# Mutating a minibinder against Mucin-1

The target is Mucin-1: MRKIPTVFQRDPENRKRVLPSANPECQWVLDGEGVATRKYDGTCVLLDDEGTWWARREVRPGRERPPGYRPVMTDENTGKTMGWEPVDQSSYATCHVEAVARSSAWKPGTYELIGPKINGNPEGVEGHELVAHADAERFELPRDLDGLRTWILAHPRYEGVVWHHPDGRRAKLKHRDFI

The starting binder is: SELREVAEELIEKYENGYIMDDDDDIMLMREELIDFLRDEGVTDDEAFNAMSIEQLIALAKEYLQ

Predicted complex (target, then binder):
């Protein structure tokens, strides 16, 4: 399963919070490695090399797959399947049409679809937009735990941060983990 | 029903922090709550997608009583 680990360890006494201790899997962040980018709160879509747009879709065991579904991986323990469905038949089709009309050129890759009709509009934007993960806003952040906590609490409008290591590893930090 | 039991379990897990902050787990939770709501006769995918996870939970709780 491709989970992005969180920089702080989870608090066993209040699992909505984190402890002031590092997750060992993310020590490389504290060591100064990787590039920090803004974590946007929307839904993930993909533009493939053939020019087709896909929306991420999870399918629980025992449920019908949507038409055109492209499975990527099924977790052996949970039976949950992660995959893609064509965006134009997904529940995000209207939002995506609006967002894609904002540009005449889109590069293959993954995007965050954000806007007024997605997840309560946490990004606070007026219309639907596609933000390429490759073009996500970059941050210069403290690399110590106290500094990270102070920084994220001072920026309540950001969902969080994702660090990208050159070797493909990722790590994350979310504002809600500290409130 | 099975959908009801799943919805109740997921809400409990979320509120106790067991739905870790993985985006895939939140996406699955949203889909399960929406499936429950559809089974209860509430069908408006655009409205559901517009809700935050907290709003969707609040709506589902109205039908779990």
């Amino acid at each position: 399963m491709r989970k992005i680990p969180t920089v702080f360890q989870r608090d066993p006494e209040n699992r909505k919070r984190v402890l002031p201790s590092a997750n060992p899997e993310c020590q490389w962040v504290l060591d100064g490695e990787g590039v920090a980018t803004r974590k946007y709160d929307g839904t993930c879509v993909l533009l493939d090399d053939e020019g087709t747009w896909w929306a991420r879709r999870e399918v629980r065991p025992g449920r019908e797959r949507p038409p055109g579904y492209r499975p990527v991986m099924t977790d052996e323990n949970t039976g949950k399947t992660m995959g893609w469905e064509p965006v134009d038949q997904s529940s995000y089709a209207t939002c995506h049409v609006e967002a894609v009309a904002r540009s005449s050129a889109w590069k293959p890759g993954t995007y965050e679809l954000i806007g007024p009709k997605i997840n309560g509009n946490p990004e606070g934007v007026e219309g639907h937009e596609l933000v390429a993960h490759a073009d996500a806003e970059r941050f210069e952040l403290p690399r110590d735990l106290d500094g990270l906590r102070t920084w994220i609490l001072a920026h309540p409008r950001y969902e969080g941060v994702v660090w990208h290591h050159p070797d493909g590893r990722r790590a994350k930090l979310k504002h809600r983990d500290f409130i | 029903s099975e959908l009801r039991e799943v919805a109740e379990e997921l809400i409990e897990k979320y509120e106790n922090g067991y739905i870790m902050d993985d985006d895939d787990d939140i996406m699955l939770m949203r889909e399960e709550l929406i499936d429950f709501l559809r089974d209860e006769g509430v069908t408006d995918d655009e409205a559901f997608n517009a809700m935050s996870i907290e709003q969707l939970i609040a709506l589902a709780k109205e039908y779990l009583q």

Every structure and effect described here is predicted, and none comes from a binding measurement.

## E32W

E32, on the binder's second helix, rests against target R60 and forms salt bridges with R60 and R63. The predicted effect of E32W is a decrease in binding.

The variant cannot be placed reliably on the target, so its contacts are unknown. Trading an acid for a bulky neutral ring plausibly forfeits the attraction to the arginines. The starting design remains the incumbent, the best so far.

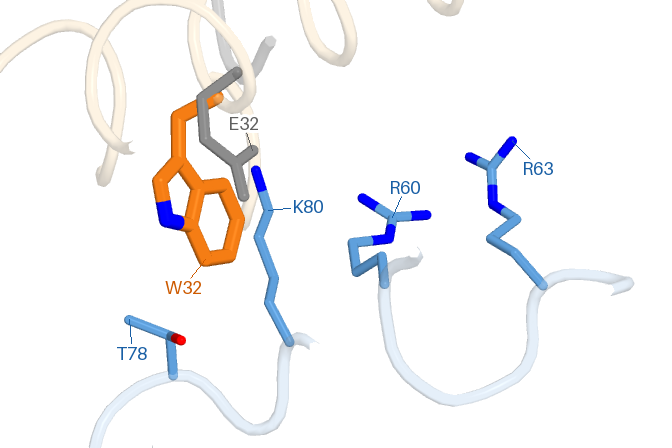
E32W near target R60, R63, T78 and K80, with the old side chain in gray, the new one in orange and target residues in blue. Each close-up shows one of several predicted models, with close polar atoms joined by dashes; the text goes by what most predictions agree on, which may be fewer bonds.

## D25W

Earlier in the same helix, D25 forms salt bridges with target K3 and K80. Given D25W, the binder is expected to bind about as well as before.

The tryptophan only grazes K3, while binder D21 is no longer close to the like charge of target D177. That relief may offset the lost bridges, or they may contribute little. The mutation is not kept.

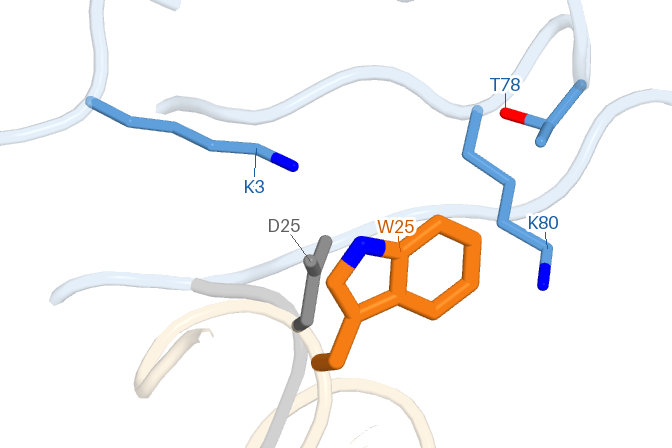
D25W with target K3, T78 and K80.

## E31Q

Binder E31, also on the second helix, makes a salt bridge with target R57. The complex bearing E31Q is predicted to be tighter than the incumbent's.

Glutamine keeps roughly the same shape without the charge, and only brushes target R57 and E58. The contacts do not explain the gain, though removing an acid near E58 may help. E31Q is carried forward.

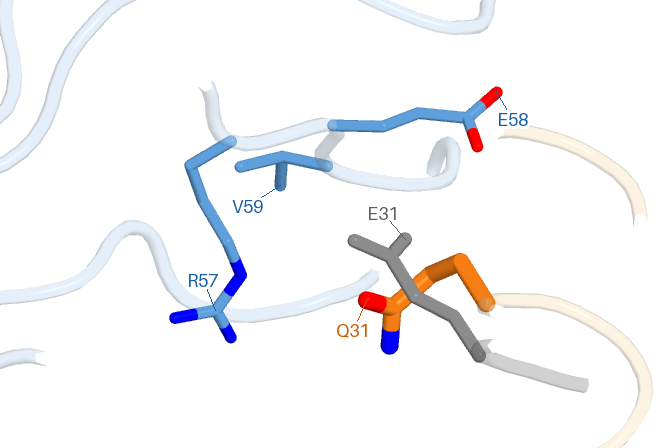
E31Q with target R57, E58 and V59.

## D21P

D21 lies in the loop before the binder's second helix. It engages target T6, R10 and K172 in the starting model, but the incumbent's shows only its proximity to the acidic target residue D177. Relative to the incumbent, D21P is predicted to disfavor complex formation.

Proline finds no lasting contact with the target. Its ring restricts the backbone, which may suit this loop poorly, and D21 stays.

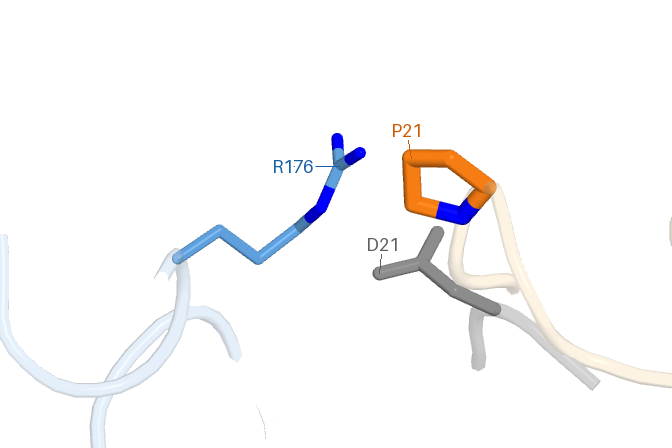
D21P near target R176, with the old binder laid onto the new pose.

## D22P

Next along the binder's loop, D22 lightly touches target K3 and K172. For D22P, the computed change is toward weaker binding.

Proline skims those lysines as well as target R10 and K174. Losing an acid in such positive surroundings could be costly, as could stiffening the loop. The incumbent stands.

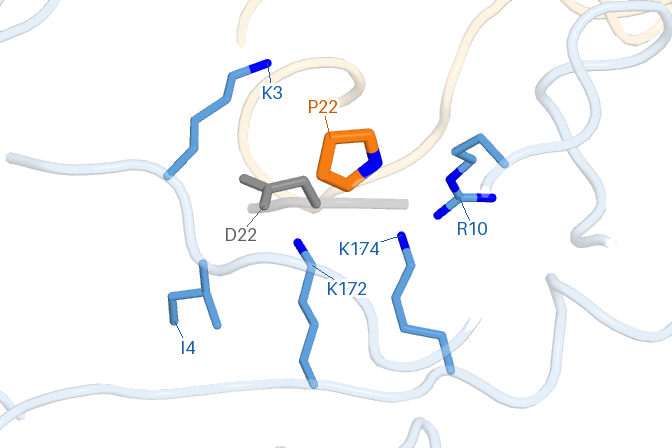
D22P with target K3, I4, R10, K172 and K174.

## D24S

Near the start of the binder's second helix, D24 forms a salt bridge with target R56. With D24S, the binder is expected to bind far better.

Serine hydrogen-bonds to target E58 and K80 and nestles against M82. In the binder's loop, M20 gains contact with target K16, while D21 pairs with target K3 and leans on R10. A small neutral hydroxyl probably suits this patch of mixed charges better than an acid, which can repel E58. D24S joins E31Q in the incumbent.

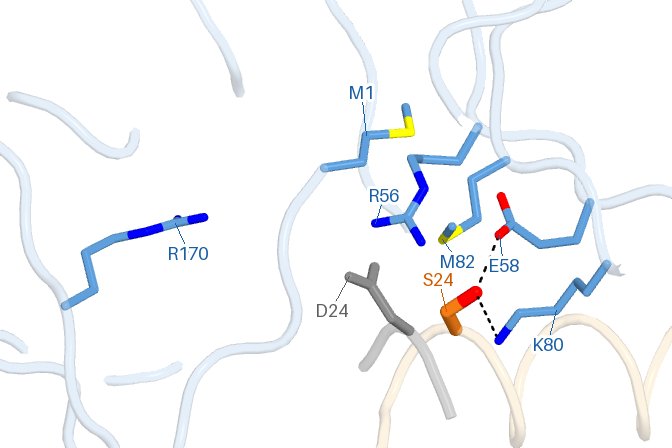
D24S with target R56, E58, K80 and M82.

## M20Q

The binder's loop residue M20 lies against target K16 and R176, and its backbone hydrogen-bonds to target K174. The modelled complex with M20Q is about as tight as the incumbent's.

Glutamine loses R176 but keeps the K16 contact and the backbone bond, suggesting that methionine's hydrophobic character is not essential here. M20 is retained.

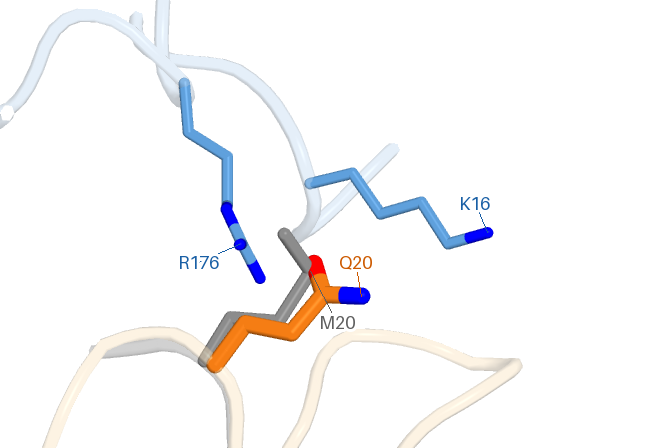
M20Q with target K16 and R176.

## D22Y

In the current incumbent, binder D22 sits against target K3 and forms a salt bridge with K80. By comparison, D22Y is predicted to disfavor complex formation strongly.

Tyrosine keeps only the K3 contact. Binder D21 gains a salt bridge with target R15 but loses its hydrogen bond to T6. Binder M20 also parts from target K16, and binder S24 loses its bond to target E58. Together with D22P, this suggests that a small acid helps seat the whole loop, and D22 stays.

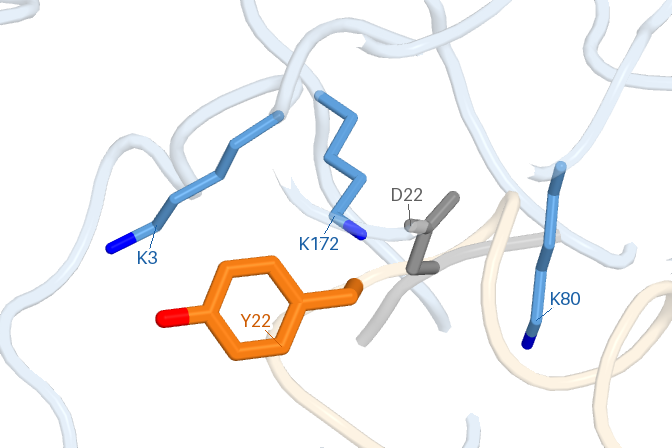
D22Y with target K3, K80 and K172.

## S24P

Binder S24 hydrogen-bonds to target E58 and K80 and touches M82. The predicted effect of S24P is a large drop in binding.

Proline has no hydroxyl and contacts target M1 instead. The surrounding interface shifts: binder G17 and D21 gain contacts, but binder E2 loses target R60, and binder E15 and M20 lose target K16. The new contacts apparently cannot make up for these losses and serine's hydrogen bonds. The variant is set aside.

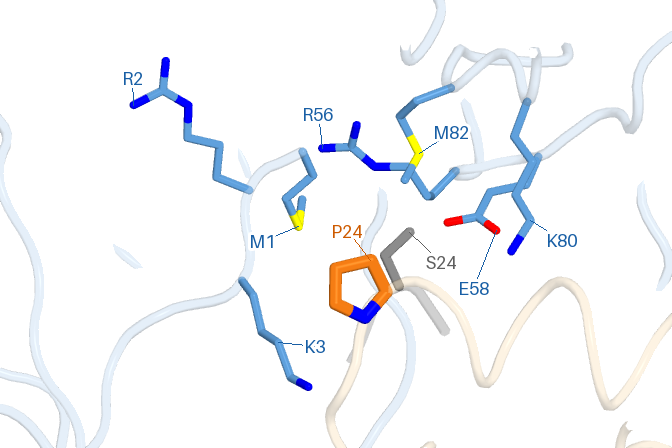
S24P with target M1, R56, E58, K80 and M82.

## S24N

S24N replaces the same serine, the partner of target E58, K80 and M82, with a larger neutral amide. Given this mutation, the binder is expected to bind far worse.

Asparagine still touches M82 but hydrogen-bonds to target R56 instead. Binder E2 loses its salt bridge with target R60, and binder Q31 its packing against target E58. Being neutral and polar seems insufficient here, so serine's size and hydroxyl geometry probably matter. S24 remains.

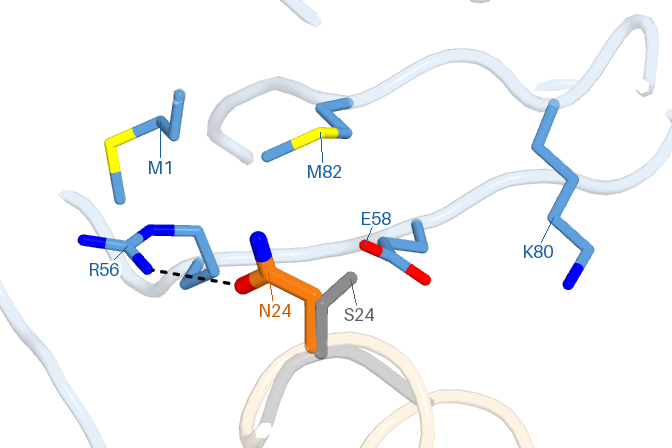
S24N with target M1, R56, E58, K80 and M82.

## E32Q

E32Q removes the charge from the binder glutamate that pairs with target R60 and R63, while preserving its length. The resulting complex is predicted to be much looser than the incumbent's.

Glutamine still lies along R60 and hydrogen-bonds to it, but the salt bridges are gone. So are those from binder D35 to target R63 and binder D21 to target K3, along with binder L28's packing against R60. Since the shape hardly changes, charge is the likely cause. E32 stays.

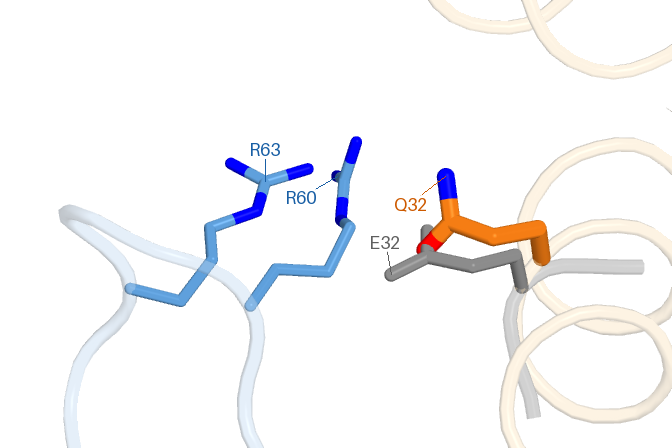
E32Q with target R60 and R63.

## N49W

On the binder's third helix, N49 hydrogen-bonds to target S91, rests against Y92 and shares a backbone hydrogen bond with N119. In the predictions, N49W leaves complex formation essentially unaffected.

Tryptophan keeps these partners, though not the bond to the S91 backbone. Binder M27 loses target R56, and binder E46 loses target K117. Added packing against S91 may balance those losses. The incumbent is unchanged.

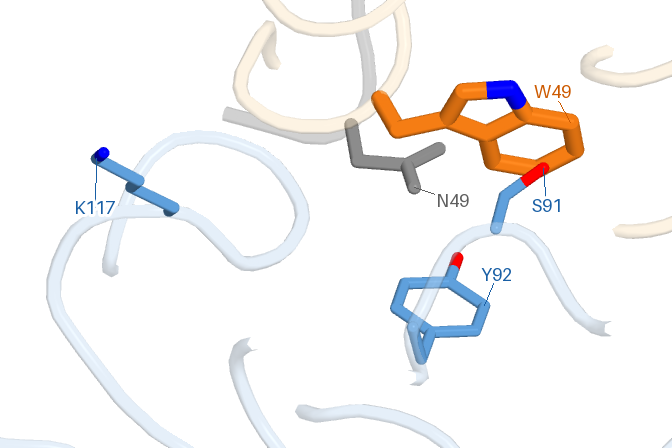
N49W with target S91, Y92 and K117.

## A50I

The neighboring binder residue, A50, touches target K117 and makes backbone-to-backbone hydrogen bonds with K117 and G120. For A50I, the computed change is a steep decrease in binding.

Isoleucine preserves these contacts, although binder E46 stops packing against K117 and binder E2 loses its salt bridge with target R60. This hardly explains the size of the drop. A larger, branched side chain may fit awkwardly where the backbones meet, and A50 is kept.

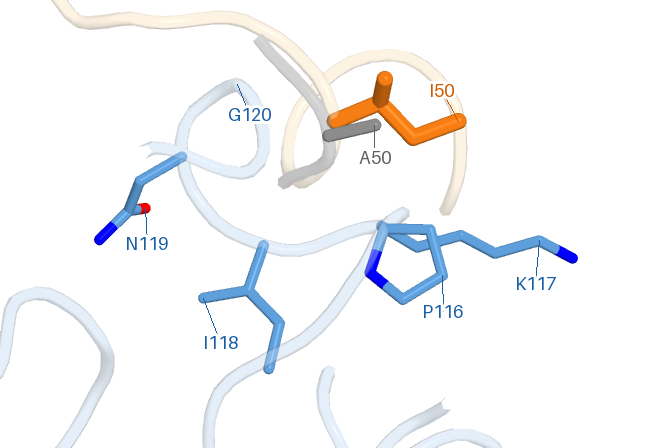
A50I with the target loop from P116 to G120.

## S52T

S52, in a binder loop after the third helix, makes glancing contact with target N119 and G120. With S52T, the binder is expected to bind better.

Threonine touches the same residues just as lightly, so the contacts offer no explanation. Its extra methyl group might steady the local backbone. S52T is carried forward.

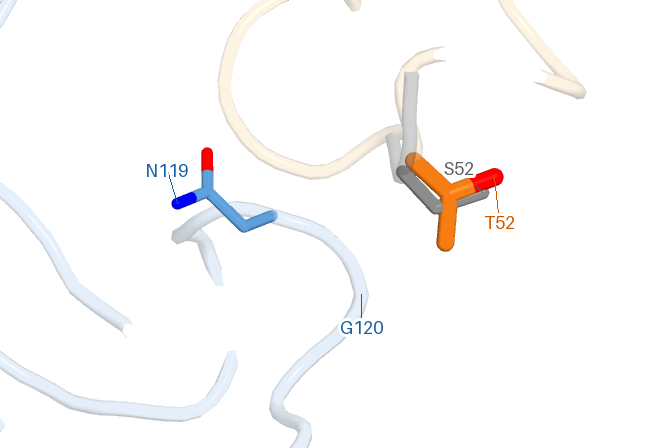
S52T with target N119 and G120.

## E32D

E32D shortens the binder acid that pairs with target R60 and R63 by one carbon. This complex is predicted to be looser than the incumbent's.

Aspartate keeps the salt bridges and the packing against R60. However, binder E2 loses target R60, binder S24 loses target M82, and binder Q31 no longer packs against target E58. A shorter reach may force the binder to shift, which, alongside E32W and E32Q, suggests that both charge and length count. E32 is retained.

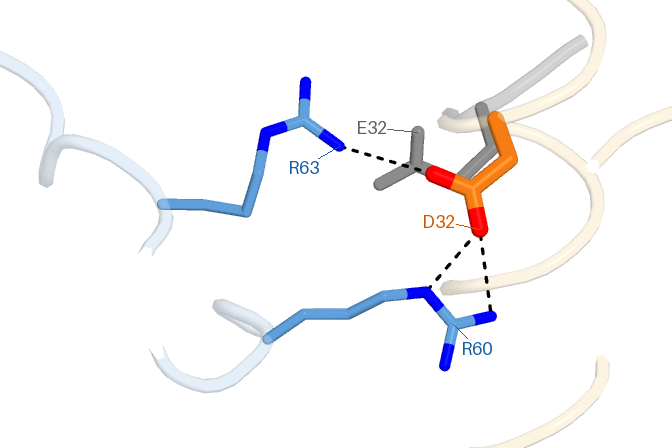
E32D with target R60 and R63.

## The final design: D24S+E31Q+S52T

The best design of the series carries D24S+E31Q+S52T. It is predicted to bind far better than the start, and its interface is modelled with confidence.

Its sequence is: SELREVAEELIEKYENGYIMDDDSDIMLMRQELIDFLRDEGVTDDEAFNAMTIEQLIALAKEYLQ

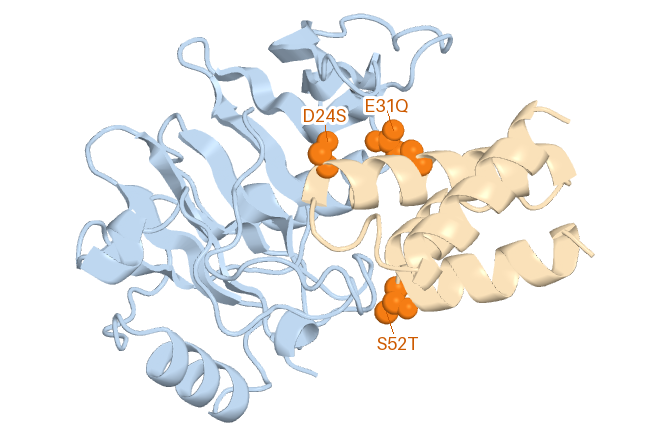
The whole final complex, with the target in pale blue, the binder in pale orange and the side chains that differ from the start as orange spheres.

## What this target wants from a binder

The predictions favor an acidic binder for this site rich in lysine and arginine. In the final model, binder D21, D22, D23 and D25 pair with target R10, K39, K80 and K174, while binder E32 and D35 engage target R60 and R63. Glutamate at 32 and aspartate at 22 have the clearest support.

Near target E58, the predictions prefer neutral polar side chains: serine at binder position 24 above all, and glutamine at 31. Binder M27 and L28 supply packing nearby. Against the target loop from K117 to G120, binder positions 49 and 50 make backbone hydrogen bonds, with alanine favored at 50 and threonine at nearby 52.

Binder positions 20, 25 and 49 each tolerate the one substitution tried. The predictions argue against proline at 21, 22 or 24, the bulkier replacements tried at 22, 24, 32 and 50, and neutralizing or shortening E32.